# Fitting a minibinder to the helical face of MJ0572

This site on MJ0572, an uncharacterized protein from Methanocaldococcus jannaschii, mixes oily and charged chemistry. Its helices display phenylalanine, leucine and isoleucine beside arginine, aspartate and asparagine. A binder has to cover the nonpolar surface while leaving the polar groups with partners or access to water. All structures and binding outcomes described here are computed predictions, and none is a measurement.

Target sequence: MDENIKKAEYYYKKGVEVGNKGDVEKALEYFNKAIELNPFYRDAWFNKALALRILGRYEEARECFFRGLAVEKHLTHKKYNSDDEK

Starting binder, 64 residues: MTLSELKKELEKKLKKAKKESENRVGIPDQTELFDAFAEYVMENKVSWSYISDLADVIGNVIEQ

Backbone model:
Amino acid sequence: MDENIKKAEYYYKKGVEVGNKGDVEKALEYFNKAIELNPFYRDAWFNKALALRILGRYEEARECFFRGLAVEKHLTHKKYNSDDEK
Amino acid sequence: MTLSELKKELEKKLKKAKKESENRVGIPDQTELFDAFAEYVMENKVSWSYISDLADVIGNVIEQ
């Protein structure tokens, strides 16, 4: 597993943890770090969108959501299989 | 509420929102779908670990 992908998963899980505890601003920081390390981290994009929505940053939230959808399309058009095999 | 029950409820809300946007602008309005999703998630105070699973429902609804 790529070291950056592994670090991105760590930050994503930290973001989920603090988000569940109600610290939405800290969750956003963690999701941002996850995305910096893995811009294709669909889960981090979607959770970032929720964090931004809760914080009242509606336009940013929508943009993050669309970025997560774009990542999903990239992965589901056979690119997902290519990454594992190629 | 179980994740499965949450997904079923969310799917119904999103399909309704999708149809309403199609009637209005002729194509699904993804902004409205995200807004409906976010409102549902916030109202039900779902675990942040469920967000990506619930977001999959949006992608499925968009793709029909």

On the binder's second helix, Phe34 lies against target residues including Arg62 and Phe65, while Asp35 and Glu39 pair with target Arg53. On its third helix, Trp48 sits among target residues including Val16, Phe31 and Leu50, and Ile51 and Ala55 cover target Phe46.

Each trial mutates the baseline, meaning the best design so far, and is judged against it.

## The two contacting helices

Trial 1. Is E20R/Q30N/W48K/A55Y an upgrade over the baseline for binding?

Prediction: No, it is a large downgrade. The variant cannot be placed reliably, so its contacts are unknown. In the baseline, binder Trp48 fills a mostly nonpolar pocket and hydrogen-bonds to the backbone of target Gly19. Lysine would put a charge there, a plausible cost. However, binder Tyr55 could also crowd target Phe46, and the mutations cannot be separated.

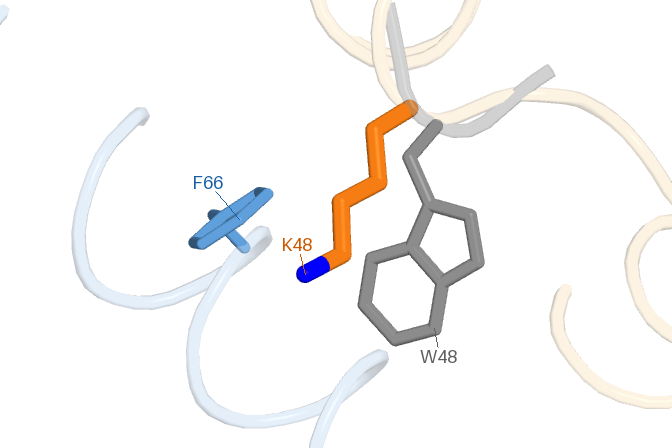
W48K with target Phe66, the old binder overlaid on the new pose; close-ups show old side chains in gray, new ones in orange and target residues in blue. These views use one predicted model apiece and draw its polar contacts as dashes; some don't hold up in repeat predictions, and the text doesn't count them.

Trial 2. Does the T31Q/S49F variant bind less or more avidly than the baseline?

Prediction: About equally avidly, so the baseline stays. Binder Gln31 rests against target Arg62, as threonine does. Binder Phe49 settles against target Val16, which serine only grazes, but the added nonpolar contact brings no evident net benefit.

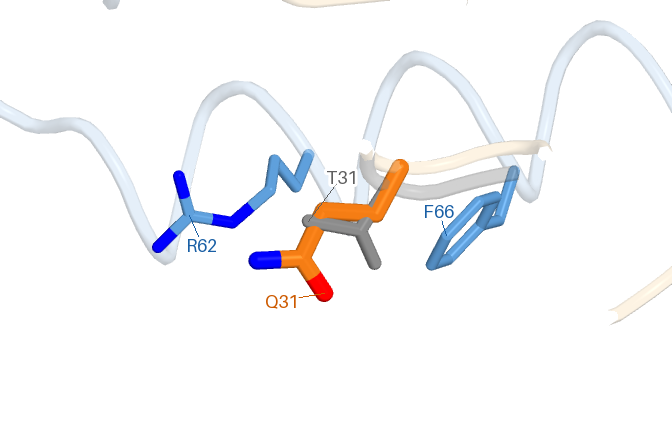
T31Q with target Arg62 and Phe66.

Trial 3. If I51Y/D56K is made, does binding suffer?

Prediction: Yes, binding suffers. Binder Ile51 touches target Phe46, Asn47 and Leu50, whereas the bulkier tyrosine keeps only Leu50. Binder Asp56 forms a salt bridge with target Arg42; lysine puts a like charge beside that arginine, although it pairs with target Asp43. Poorer fit, repulsion or both could be responsible.

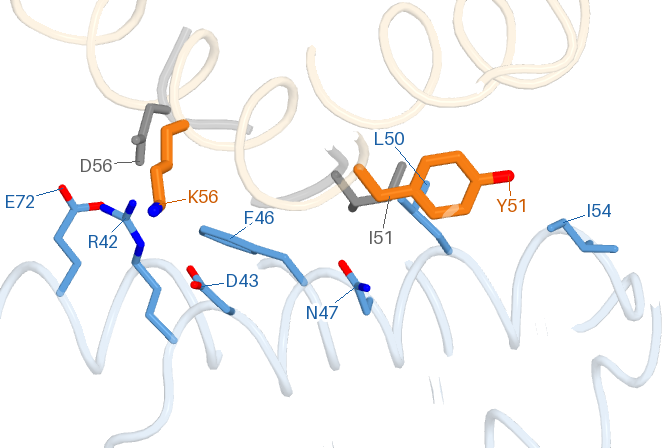
I51Y/D56K with target residues including Arg42, Asp43, Phe46 and Leu50.

Trial 4. Is T31N/I58V an upgrade?

Prediction: Yes, a large upgrade, and it becomes the baseline. Binder Asn31 still meets target Arg62, and binder Val58 still meets target Phe65. The gains appear elsewhere: binder Phe34 reaches target Phe66, and binder Phe37 and Ala55 reach target Phe65. Valine is one carbon smaller than isoleucine and may let the helices settle closer, but neither mutation is tested alone.

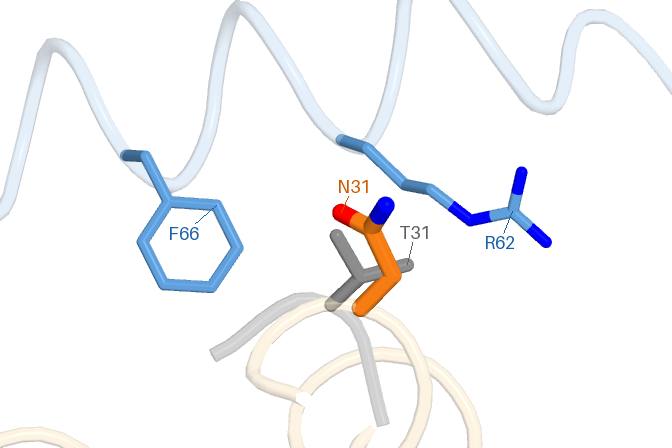
T31N with target Arg62 and Phe66.

## The start of the third helix

Trial 5. Is K15Q/Q30P/N31D/S52P an upgrade over the baseline?

Prediction: No, it is a sideways move and is not kept. Binder position 15 makes no lasting target contact, and positions 30 and 31 stay against target Phe66 and Arg62. Binder Pro52 touches target Asp43 but gives up serine's hydrogen bond to it, along with the contact to target Phe46. That bond therefore looks dispensable.

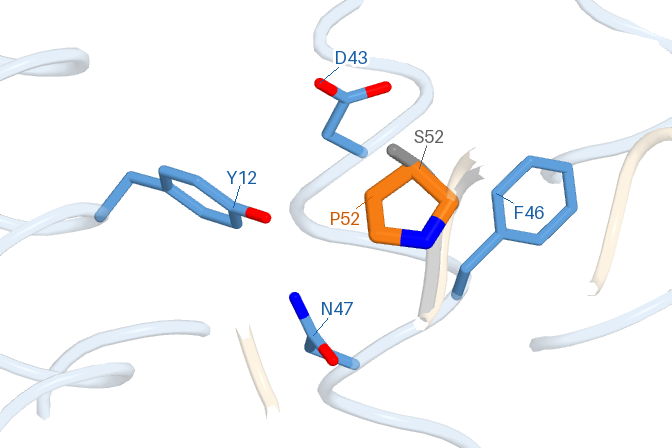
S52P with target Tyr12, Asp43, Phe46 and Asn47.

Trial 6. Does W48Y/V58K bind less or more avidly than the baseline?

Prediction: Far less avidly. No trustworthy bound arrangement emerges, so any explanation rests on the old contacts. Tyrosine is aromatic but may be too small to replace binder Trp48 in its pocket. Lysine brings a charge to where binder Val58 lies against the ring of target Phe65. Either could be damaging.

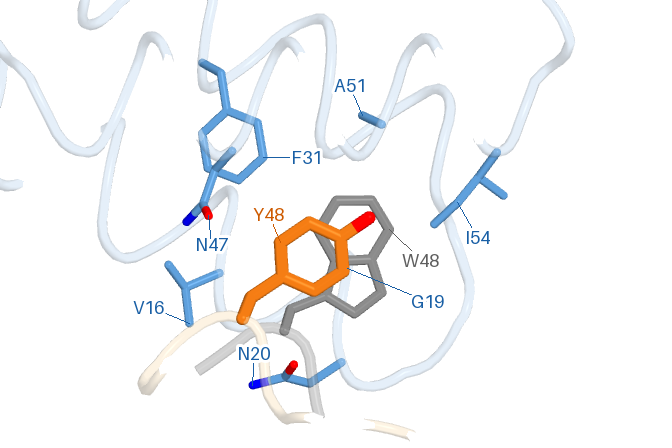
W48Y with target residues including Val16, Gly19, Phe31 and Ile54.

Trial 7. With V41I/S47Y/W48M/A55M, does binding suffer?

Prediction: Yes, severely. Binder Met48 occupies the pocket and keeps the backbone hydrogen bonds to target Asn20 and Asn47. It lacks tryptophan's ring NH, which bonds to target Gly19, and no longer reaches target Val24 or Ile54. Binder Ile41, Tyr47 and Met55 all touch the target, but binder Phe37 loses target Phe65. An underfilled pocket is a reasonable inference, though the larger side chains elsewhere may contribute.

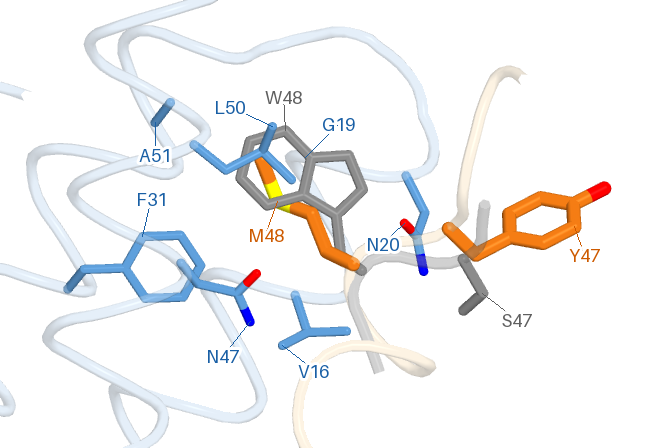
W48M/S47Y with target residues including Gly19, Asn20, Phe31 and Asn47.

## The second helix and its neighbors

Trial 8. Is Q30P/E39D an upgrade?

Prediction: No, more of a sidegrade, and the baseline stands. Binder Pro30 takes over glutamine's contact with target Phe66. Binder Asp39, though shorter than glutamate, preserves the salt bridge to target Arg53. The unchanged partners fit the unchanged outcome.

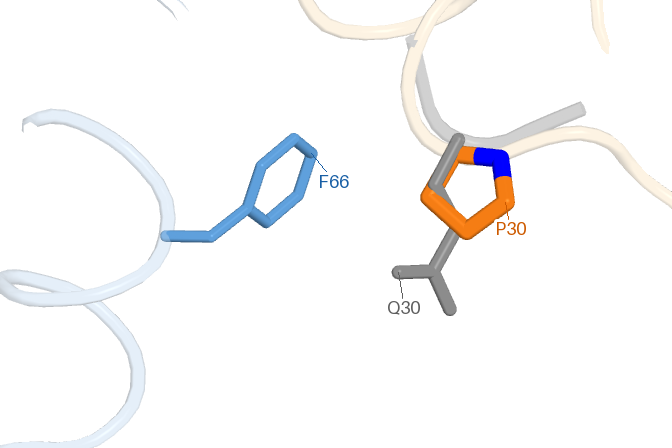
Q30P with target Phe66.

Trial 9. Is M42L/S47P an upgrade over the baseline for binding?

Prediction: No, it is a sideways move, also set aside. Binder Leu42 keeps methionine's contact with target Ile54 and adds target Leu50, so either nonpolar side chain seems acceptable. In the binder's loop, position 47 only brushes target Asn20, whether as serine or proline.

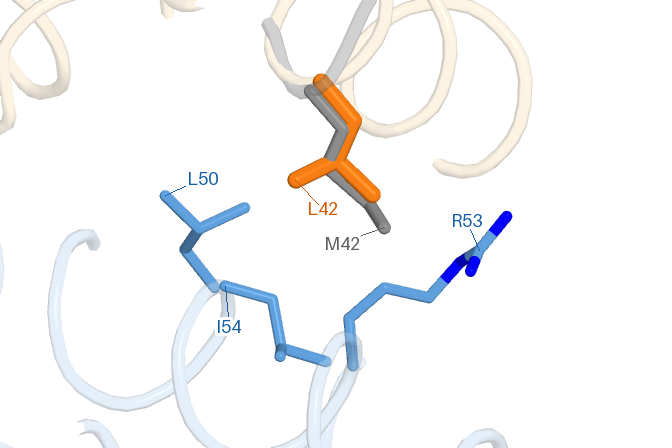
M42L with target Leu50, Arg53 and Ile54.

Trial 10. Does Q30Y/I62S bind less or more avidly than the baseline?

Prediction: Less avidly. Binder Tyr30 lies against target Phe66 as glutamine does, but binder Phe34 loses its hold on that ring. Binder Ser62 gives up isoleucine's faint contact with target Phe66 and Leu69. Together, the mutations may leave this nonpolar patch less well covered.

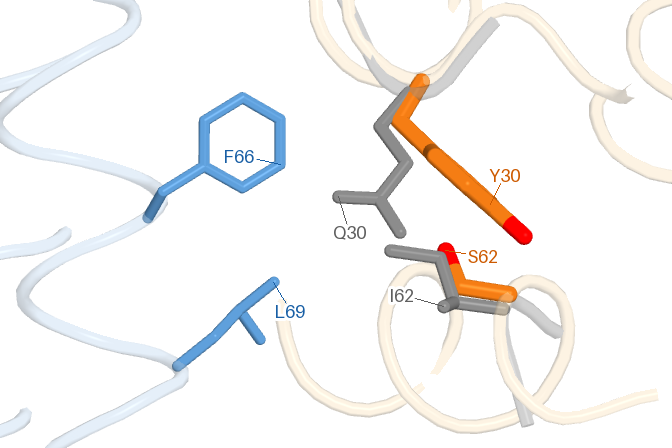
Q30Y/I62S with target Phe66 and Leu69.

Trial 11. If Q30P/A38M is made, does binding suffer?

Prediction: No, it improves slightly, and both mutations enter the baseline. Binder Pro30 stays on target Phe66. Binder Ala38 touches only target Arg53, while the longer, flexible methionine also reaches target Ala49 and Leu50. Binder Phe34 and Asp35 gain target Tyr58, although binder Glu39 loses its salt bridge and binder Val41 leaves target Leu50. Better filling of the space may help, but A38M is not tested alone.

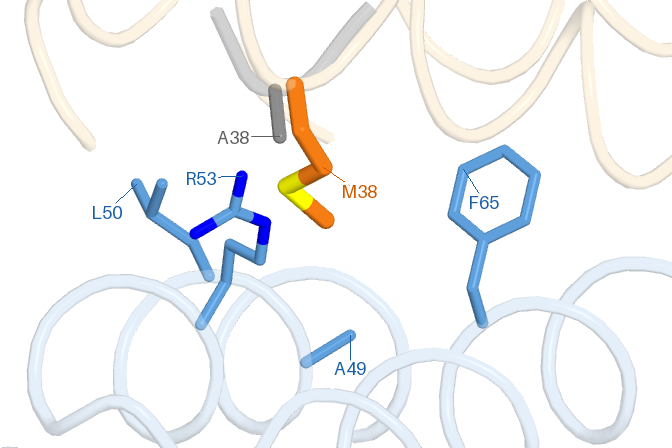
A38M with target Ala49, Leu50, Arg53 and Phe65.

Trial 12. Is F37Q/M42L an upgrade?

Prediction: No, a downgrade. Binder Phe37 rests on target Phe65, which the polar glutamine hardly reaches. Binder Leu42 keeps target Ile54 but loses target Arg53. Binder Asp35 trades its hydrogen bond with target Tyr58 for salt bridges to target Arg53 and Arg62. Lost nonpolar cover on Phe65 is a plausible cause, though not an isolated one.

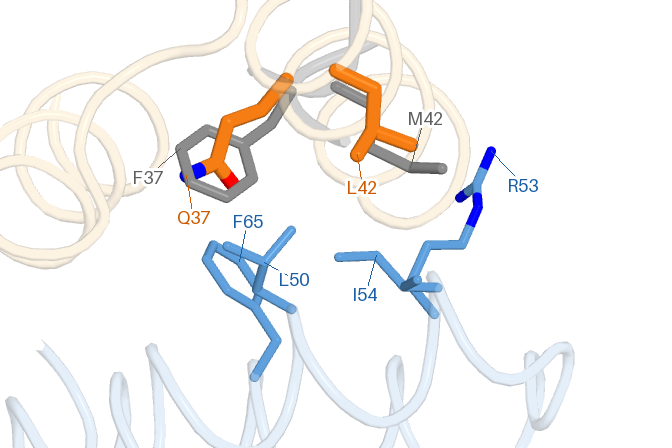
F37Q/M42L with target Leu50, Arg53, Ile54 and Phe65.

Trial 13. Is N23K/E39D/Y40F/S47P an upgrade over the baseline?

Prediction: No, it is a slight downgrade. Binder positions 23 and 40 have no persistent target contact before or after, and position 47 remains marginal. Binder Asp39 gains a salt bridge to target Arg53, while binder Asn31 and Asp35 lose hydrogen bonds to target Arg62 and Tyr58, respectively. These mixed changes do not clearly explain the result.

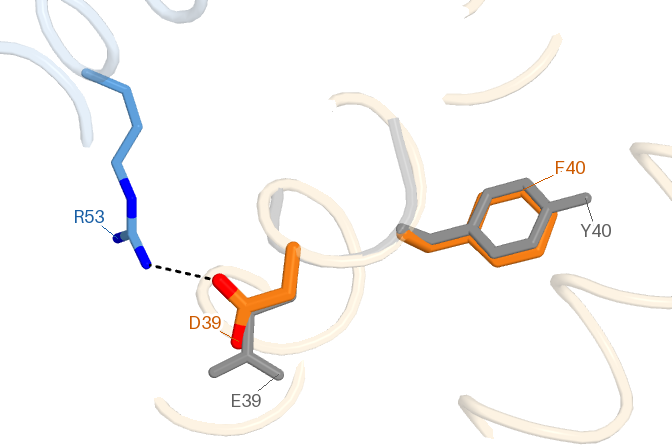
E39D/Y40F with target Arg53.

## Around target Phe46, Phe65 and Phe66

Trial 14. Does N31F/I51K/S52W/V58S bind less or more avidly than the baseline?

Prediction: Far less avidly. The variant has no dependable placement on the target. In the baseline, binder Ile51 and Val58 cover target Phe46, Leu50 and Phe65, surfaces that charged lysine and small, polar serine should suit poorly. Binder Phe31 and Trp52 also put bulky rings where small residues hydrogen-bond to target Arg62 and Asp43. Any of these changes could contribute.

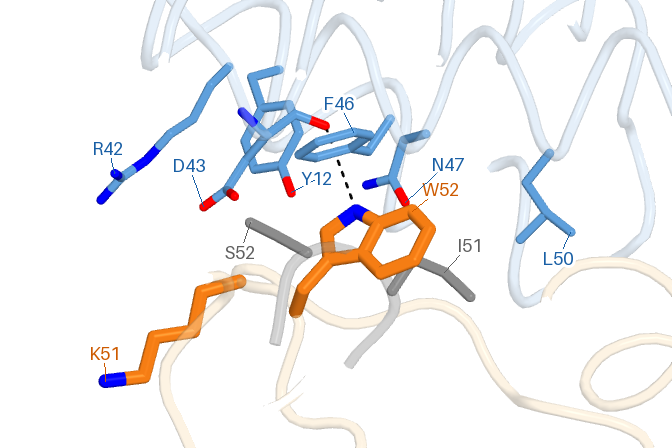
I51K/S52W with target residues including Asp43, Phe46, Asn47 and Leu50.

Trial 15. With P30Q/A55G/V58I/G59K, does binding suffer?

Prediction: Yes, greatly. Without alanine's methyl group, binder Gly55 loses target Phe65 and only skims target Phe46; glycine also tends to destabilize helices. Binder Gln30 and Ile58 restore the starting residues and keep their partners, while binder Lys59 gains contact with target Leu69 and Glu72. The missing methyl and the return to isoleucine are both reasonable suspects.

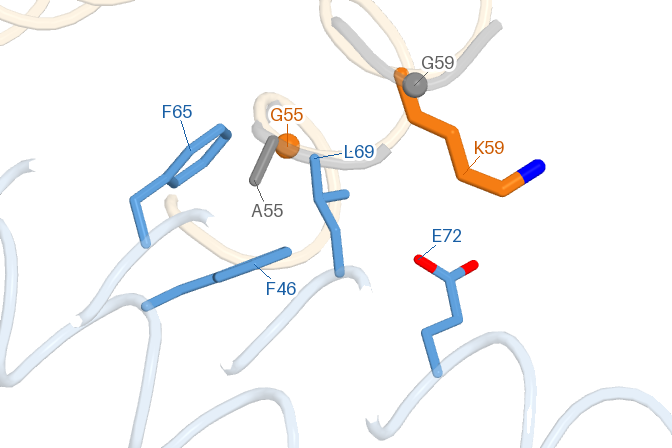
A55G/G59K with target Phe46, Phe65, Leu69 and Glu72.

Trial 16. Is P30K/M42L/S47P/G59K an upgrade?

Prediction: No, a downgrade. Binder Lys30 stays on target Phe66, binder Leu42 keeps target Ile54 but not Arg53, and binder Pro47 and Lys59 make only glancing contacts. Binder Phe34 and Asp35 lose target Tyr58. Extra positive charge may suit this arginine-bearing surface poorly, but the contacts single out no cause.

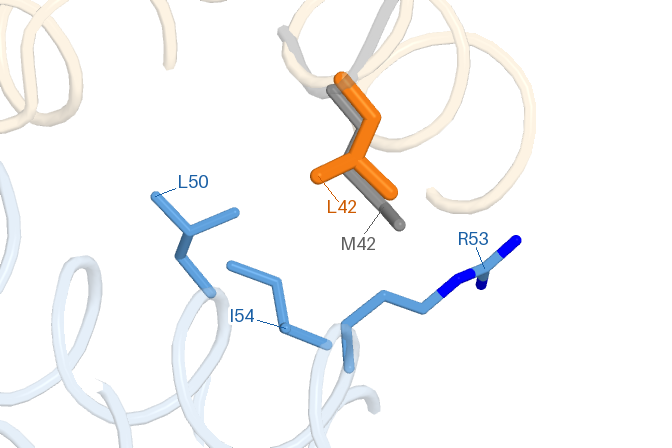
M42L with target Leu50, Arg53 and Ile54.

Trial 17. Is V25L/F37M/M42L/S52P an upgrade over the baseline for binding?

Prediction: Yes, it is a slight upgrade, and all four mutations are kept. Binder Met37 maintains nonpolar contact with target Phe65, and binder Leu42 with target Ile54. Binder Pro52 touches target Asp43 without serine's hydrogen bond, and binder position 25 stays off the interface. Elsewhere, binder Asp35 exchanges target Tyr58 for a salt bridge to target Arg62, binder Val41 regains target Leu50, and binder Ser47 hydrogen-bonds to target Asn20. No single mutation can take the credit.

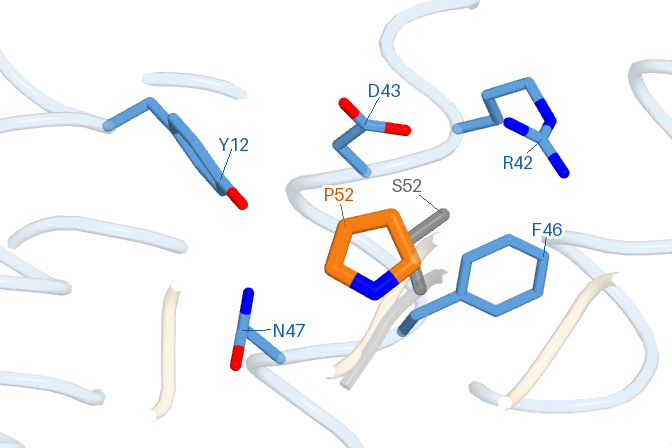
S52P with target Tyr12, Arg42, Asp43, Phe46 and Asn47.

## The whole interface

The best design overall comes from trial 17. It carries V25L/Q30P/T31N/F37M/A38M/M42L/S52P/I58V and is predicted to bind far better than the start, with a confidently modelled interface.

Final sequence: MTLSELKKELEKKLKKAKKESENRLGIPDPNELFDAMMEYVLENKVSWSYIPDLADVVGNVIEQ

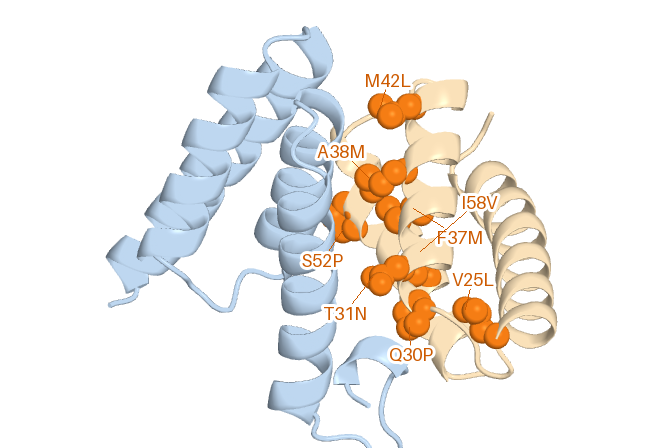
The final complex, with the target in pale blue, the binder in pale orange and side chains that differ from the start as orange spheres.

Because every trial combines mutations, preferences at single positions are inferences. On the binder's third helix, the predictions favor Trp48, which both fills its pocket and bonds to target Gly19. They also favor compact nonpolar side chains, namely binder Ile51, Ala55 and Val58, over target Phe46, Leu50 and Phe65, with an acidic binder Asp56 facing target Arg42.

On the binder's second helix, they favor Phe34 beside a small polar residue at 31, phenylalanine or methionine at 37, methionine at 38, and leucine or methionine at 42. Binder Asp35 offers a charge partner for the target's arginines, and binder positions 30 and 52 tolerate proline.

The predictions disfavor designs that replace binder Trp48, put charged or polar groups at binder positions 37, 51 or 58, shrink or enlarge binder Ala55, or add lysine along the interface. Above all, they favor close nonpolar coverage, which extra salt bridges do not appear to replace.